# Nanobody mutants against YqgF

The target is the pre-16S rRNA-processing nuclease YqgF from an Armatimonadota bacterium.

Target sequence: MKTPATALAIDPGNAKCGLAVVERDGKKVRLLHGEIVNTETLRQRLEELAQDFEFDQVILGNGTTFRAVHEIVLEALPGKAIIVVDERDTSILARERYWEYHPRRGWRRLLPSSLQVPPEPVDHYVALILAERALLPD

Starting nanobody, numbered sequentially: EVQLVESGGGLVQPGGSLRLSCTASGMIRGLREMGWYRQAPGNQRELAATIKSNGATDYADSVKGRFTISRDKNTVYLQMNSLKPEDTAVYYCHLILPKKGGIEVYYWGQGTQVTVSS

The two are predicted to dock like this:
Amino acid sequence: MKTPATALAIDPGNAKCGLAVVERDGKKVRLLHGEIVNTETLRQRLEELAQDFEFDQVILGNGTTFRAVHEIVLEALPGKAIIVVDERDTSILARERYWEYHPRRGWRRLLPSSLQVPPEPVDHYVALILAERALLPD
Amino acid sequence: EVQLVESGGGLVQPGGSLRLSCTASGMIRGLREMGWYRQAPGNQRELAATIKSNGATDYADSVKGRFTISRDKNTVYLQMNSLKPEDTAVYYCHLILPKKGGIEVYYWGQGTQVTVSS
């Protein structure tokens, strides 16, 4: 049976997309599943996620590749409402969110998180930020 | 929770006319845009016509002068005249609603088939 969720959020990109399956829990958005996928295989991966998770809306960033990814979403996830969200400042916020999920240790704790580049890509945390913007009150 | 119901598709001879309609139901607040997109097999979904809340219209070049979009409350109509075989496609109703914070929600209908054939 499918896992209940609120939405699938997508950080669109030319080569790679960040994905976040999320659930809204009151004032918070909980990350159920995060991944980074090659844009060329995005359609297949969205179809697979729709088999594993039950969600009725897609959250999509409004960046440069929005139109291309939007077409893929229409094909892979027909009938879903699509919430279009502004991507401004998402990279900085995603870095901070990365460190919340991967607490810093040793020397990394001596500097603010905003000054440290995560050792891994954070595209799926960008998608989480988009979901927070779409689902939480302003 | 917005639902779009399209109607009016069908089979028509070249030169004929059809009128599509789409009614939006549910929680509709501050409608920004309604319209019609179309998709022929193997092609991407493309604009046919849109109408904004202020009445401004936009048409694909391929349909200008032949198609007319209009809206009455939460129902949008597409009058299609002088139909050509190239107009054969699934026509999808499209709706944009604003949300707080400059966010927009895109809704899509299930589509209605228009076939222009002898």

All structures and binding outcomes here are computed predictions, and none comes from an experiment.

## I103V and Y107R

What happens when the nanobody's CDR3 takes I103V and Y107R? In the starting design, our first reference, I103 rests against target V85 and Y107 against target A81. Computed binding goes down sharply. The mutant has no reliable placement, and either replacement could be responsible.

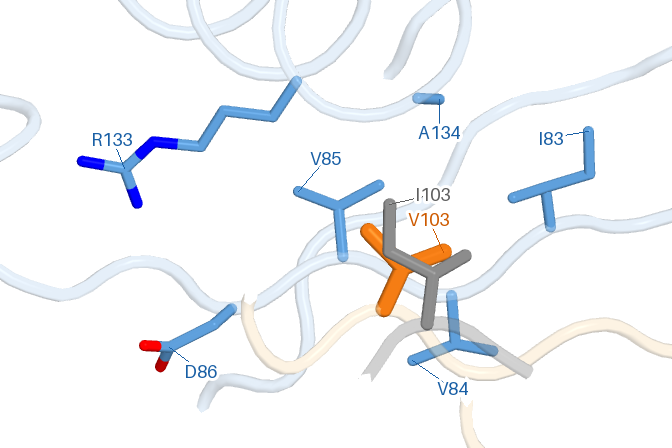
I103V near target I83 to D86, R133 and A134, with the old side chain gray, the new one orange and the target blue. Here and below, any dashes link polar atoms that lie close in one sampled model; a bond that most other predictions lack is treated as absent in the text.

## I103K and V105G

How does I103K fare alongside V105G? The original side chains touch V85 and I83 on a target strand. The mutant comes out far behind in the prediction, with no dependable pose. Adding charge and removing a side chain may both be costly beside this nonpolar surface.

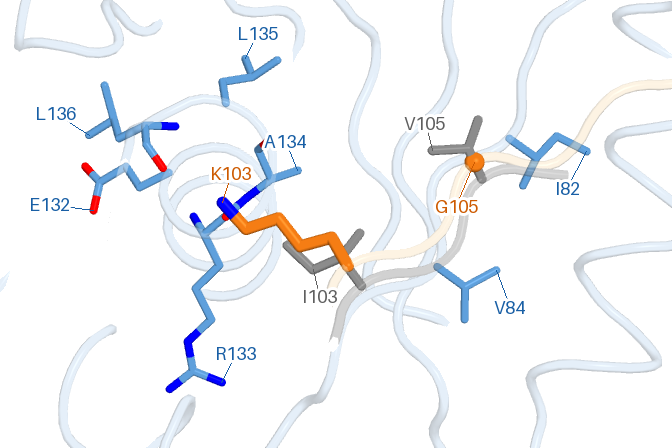
I103K and V105G on the reference pose, near target I82, V84 and E132 to L136.

## Y107W

What does Y107W do where the tyrosine lies against target A81? Predicted binding is reduced. The binding mode becomes uncertain, perhaps because the larger indole ring fits poorly there.

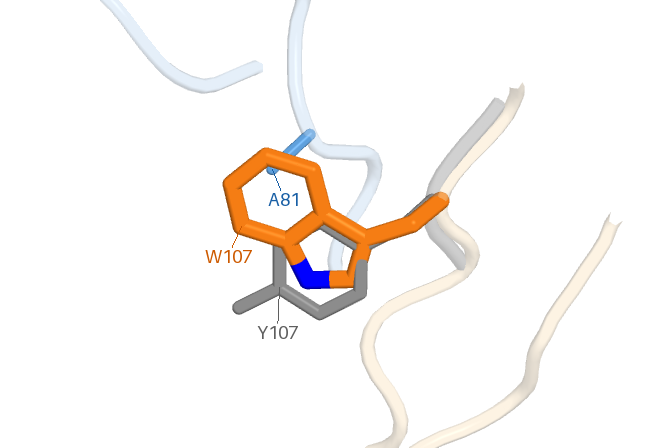
Y107W on the reference pose, beside target A81.

## V105D

And V105D, at the valine that meets target I83? This is a much poorer predicted binder, without a trustworthy pose. Aspartate is costly to shield from water and a weak strand former, so it probably suits neither I83 nor the neighboring backbone pairing.

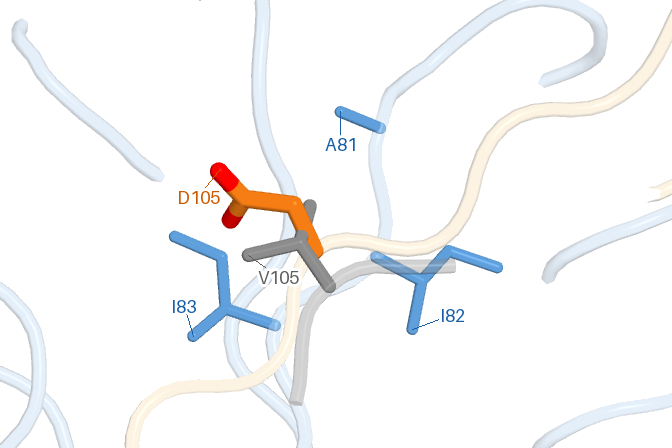
V105D on the reference pose, beside target A81, I82 and I83.

## K99T, I103F, Y106M and Y107G

What follows from combining K99T, I103F, Y106M and Y107G? Binder K99 hydrogen-bonds to the backbone of target A134, while I103 and Y107 touch V85 and A81. Binder Y106 nestles against F66, H70, I82 and V84 and pairs its backbone with I82.

Computed binding drops steeply, and no convincing pose emerges. Losing both tyrosine rings is a plausible cause, though the replacements cannot be judged separately.

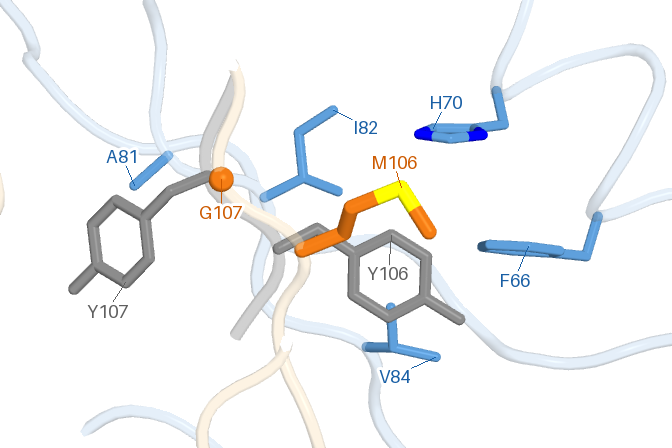
Y106M and Y107G on the reference pose, with target F66, H70, A81, I82 and V84.

## Y107I

How does Y107I compare with the tyrosine on target A81? It comes out behind in the prediction, with its placement unresolved. Since tryptophan also falls short, tyrosine's particular shape or hydroxyl may matter more than hydrophobicity.

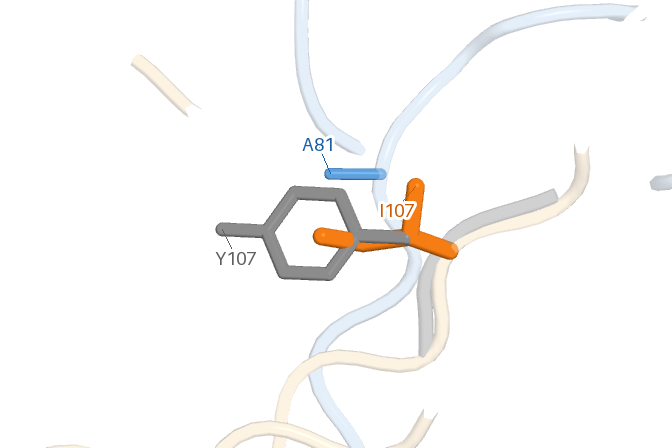
Y107I on the reference pose, next to target A81.

## P98L

What about P98L, at a CDR3 proline with no lasting target contact? Predicted binding is improved, and this mutant becomes the reference. Leucine makes no lasting contact either, so any explanation is indirect: removing proline's backbone constraint may let the loop settle differently.

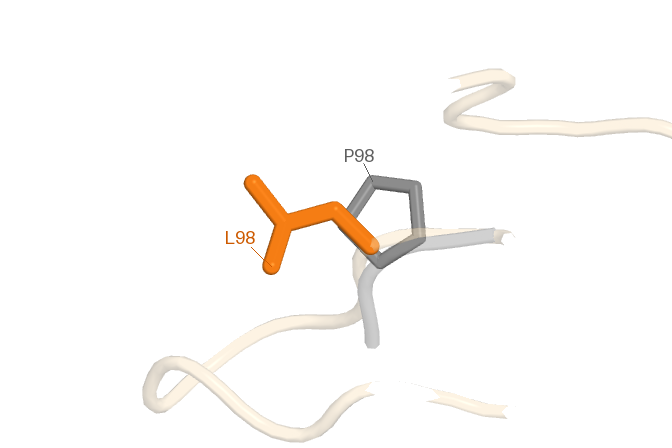
P98L, with no target residue close enough to draw.

## K99L

What is the effect of K99L, now that the lysine no longer holds steadily to the target? Predicted binding is essentially unchanged, so the reference keeps K99. Leucine finds no stable partner either, suggesting that the charge matters little here.

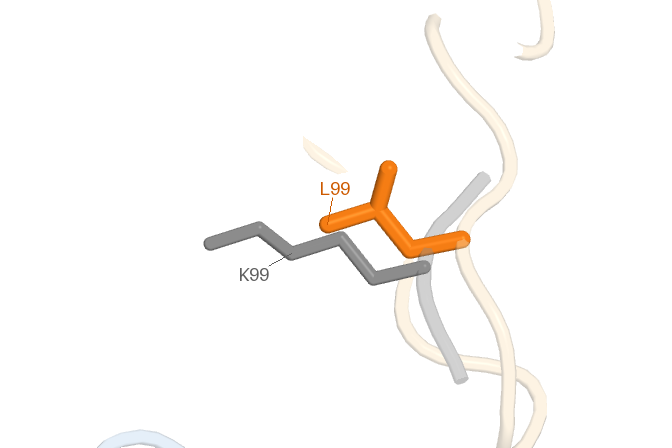
K99L, with no target residue within drawing range.

## N54D and G101P

Where do N54D in CDR2 and G101P in CDR3 lead? Neither original residue consistently touches the target. Computed binding goes up, and both replacements enter the reference.

The new residues also lack steady contacts, but binder K100 gains hydrogen bonds to the backbone of target R133 and L136, and binder G102 pairs with the backbone of target D86. Proline may stiffen the loop in a useful shape, although N54D could share the credit.

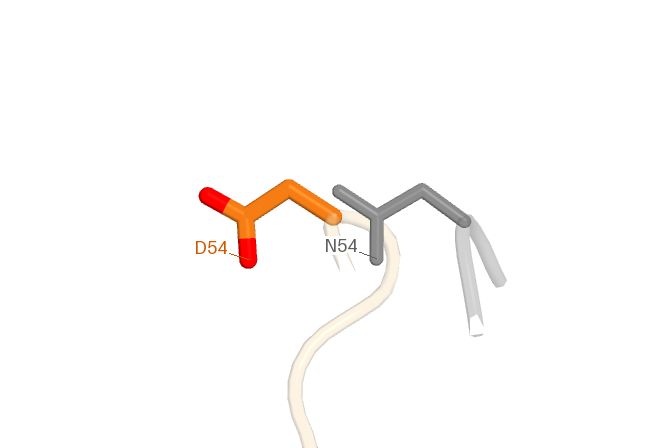
N54D, with no target residue near enough to show.

## G102R

What does G102R make of the glycine's backbone bond to target D86? The mutant comes out about level in the prediction and is not kept. Arginine forms a salt bridge with D86 but sits near the positive target R88, while binder I103 loses its packing against V85 and R133. The gain and the costs may cancel.

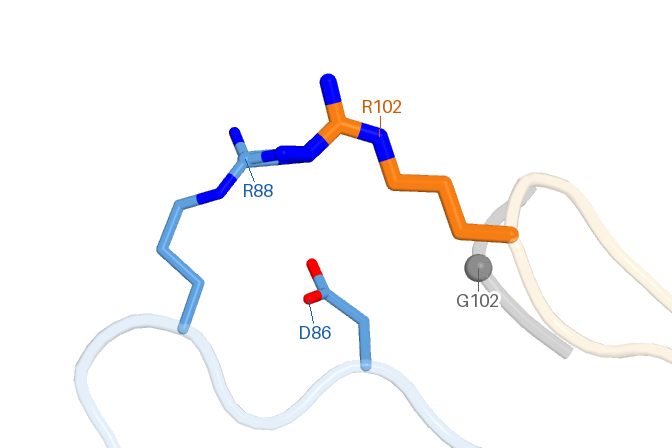
G102R with target D86 and R88.

## S53G, K99L, G102P and V105I

How do S53G, K99L, G102P and V105I behave together? Binder S53, in CDR2, and K99 have no steady partners, G102 bonds to the backbone of target D86, and V105 touches I83. The mutant is a better predicted binder and becomes the reference.

Binder L99 now leans on I83, and I105 reaches both A81 and I83. G53 and P102 make no regular contact, and I103 no longer packs against V85 and R133. Fuller nonpolar coverage around I83 may outweigh the losses. No single replacement can be credited, and K99L alone was neutral earlier.

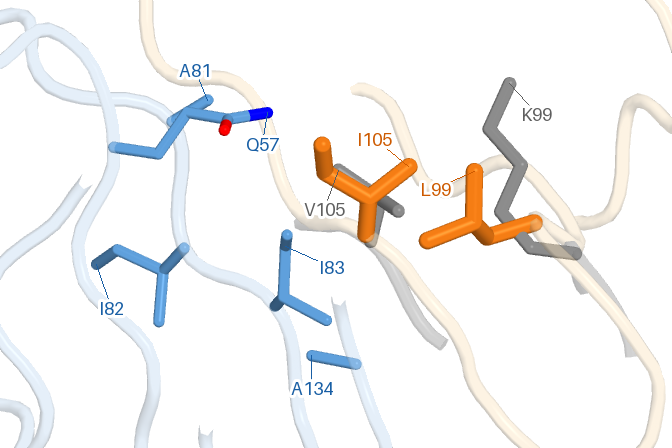
V105I and K99L with target Q57, A81, I82, I83 and A134.

## E104K and Y107R

What comes of E104K with Y107R? Binder E104 pairs its backbone with target V84, and Y107 covers A81. The combination is expected to hurt greatly, and it yields no credible pose. Added positive charge may be unwelcome along this strand, or losing the tyrosine may account for much of the drop.

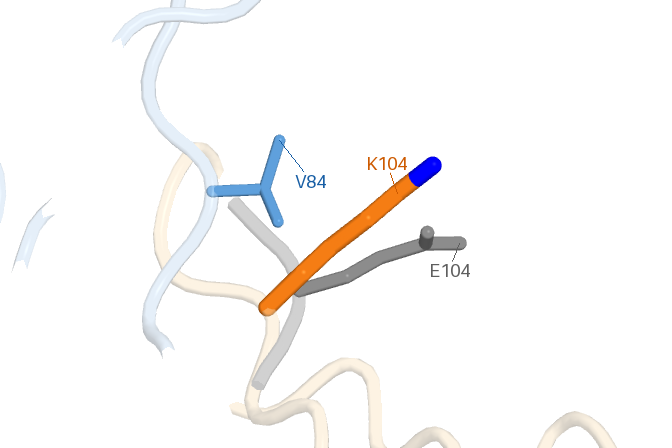
E104K on the reference pose, beside target V84.

## K100V and Y106F

How does the design respond to K100V and Y106F? In the reference, K100 bonds to the backbone of target R133 and L136 and forms a salt bridge with D138. Y106 lies against F66, H70 and V84, its backbone paired with I82.

Predicted binding is greatly reduced. F106 keeps the tyrosine's contacts, but V100 merely rests on target P137, and binder L99 leaves I83. The lost lysine interactions are the likelier cause, though the missing hydroxyl could contribute.

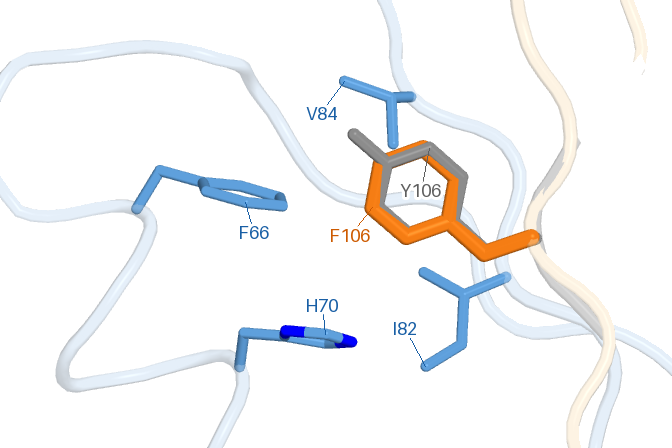
Y106F with target F66, H70, I82 and V84.

## K100I

What does K100I do alone, at the lysine linked to target R133, L136 and D138? Computed binding goes down heavily. Like valine, isoleucine settles on P137, and L99 again loses I83. The target's C-terminal end apparently needs a long, positively charged hydrogen-bond donor, which may also steady the binder's loop.

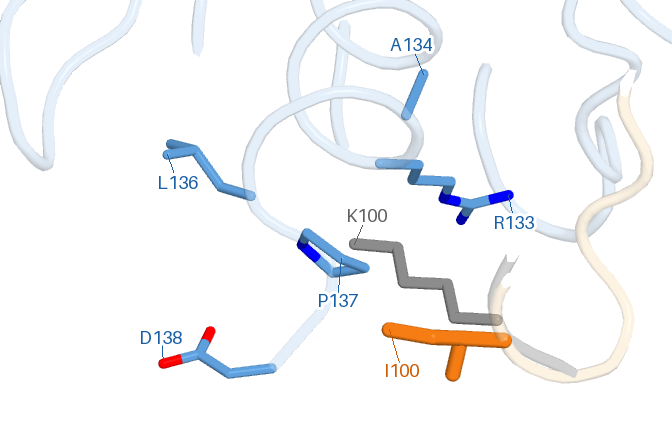
K100I with target R133, A134, L136, P137 and D138.

## E104T

What about E104T, where the glutamate's backbone bonds to target V84? The mutant is a far poorer predicted binder. Threonine preserves that bond, so the contacts do not explain the loss.

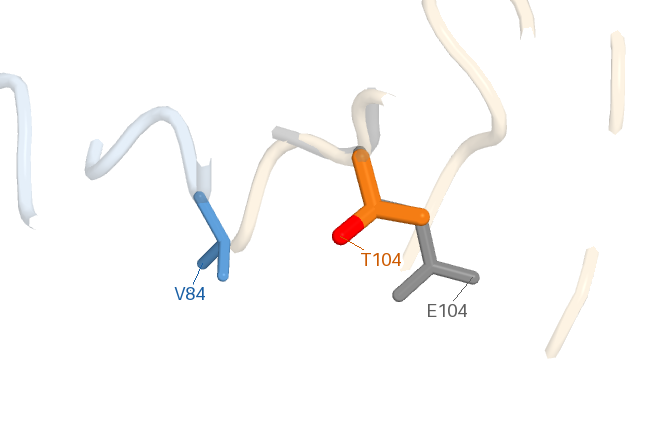
E104T beside target V84.

## I103L and Y106W

What results from I103L with Y106W? Binder I103 only grazes target I83 to V85, R133 and A134, while Y106 sits against F66, H70 and V84 and bonds to the I82 backbone. The pair comes out far behind in the prediction.

W106 retains those partners and L103 remains marginal, but the pose shifts. Binder L99 loses I83, and K100 loses its bonds to R133 and L136. The bulkier ring may displace the loop, though I103L cannot be excluded.

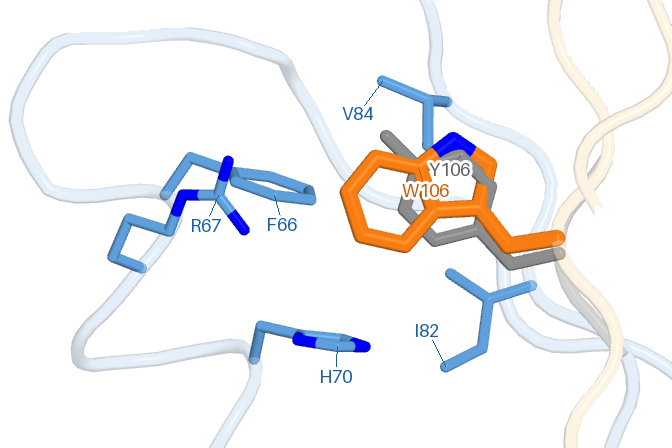
Y106W with target F66, R67, H70, I82 and V84.

## I103Y, E104M, Y106F and Y107S

How do I103Y, E104M, Y106F and Y107S fare as a set? Binder I103 brushes the target, E104 and Y106 pair with V84 and I82, and Y107 touches A81. Predicted binding is much reduced, with no well-defined pose. Any of them could contribute, and other replacements at 104 and 107 were already unfavorable alone.

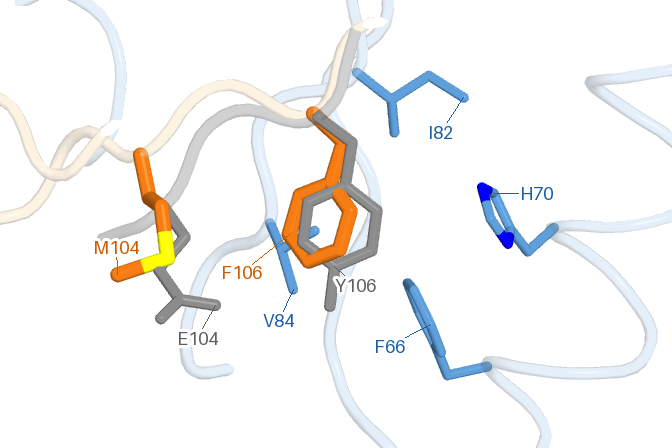
Y106F and E104M on the reference pose, with target F66, H70, I82 and V84.

## What the predictions favor

The best design carries S53G, N54D, P98L, K99L, G101P, G102P and V105I. It is a far better predicted binder than the start, although its modelled interface is only moderately confident.

Final sequence: EVQLVESGGGLVQPGGSLRLSCTASGMIRGLREMGWYRQAPGNQRELAATIKGDGATDYADSVKGRFTISRDKNTVYLQMNSLKPEDTAVYYCHLILLLKPPIEIYYWGQGTQVTVSS

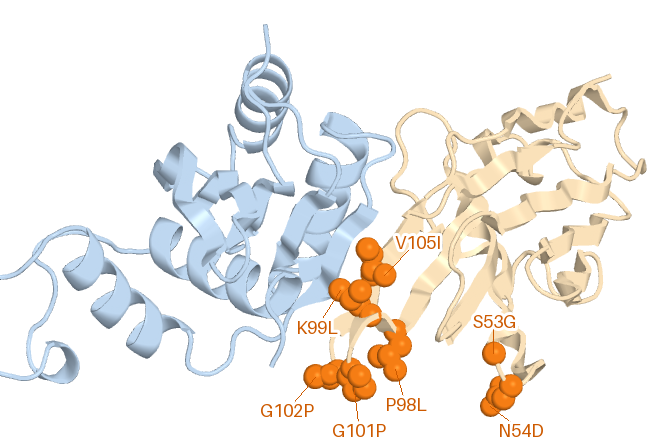
The final complex, with the target pale blue, the binder pale orange and side chains that differ from the start as orange spheres.

The predictions favor a CDR3 that runs along the target's A81 to V85 strand, with binder E104 and Y106 pairing their backbones with V84 and I82. Nonpolar side chains, L99 and I105, cover target I83. Binder Y106 meets F66, H70 and V84, and Y107 covers A81. From the framework, R45 and W108 rest on target L74, with W108 also touching H70. Lysine at binder position 100 anchors the loop to target R133, L136 and D138.

Away from direct contact, leucine is preferred to proline at 98, and prolines at 101 and 102 arrive in favorable combinations. The predictions argue against branched nonpolar residues at 100, threonine at 104, aspartate at 105, and tryptophan or isoleucine at 107. Replacements at 103 and 106 appear only in unfavorable combinations, so keeping isoleucine and tyrosine there is the cautious choice.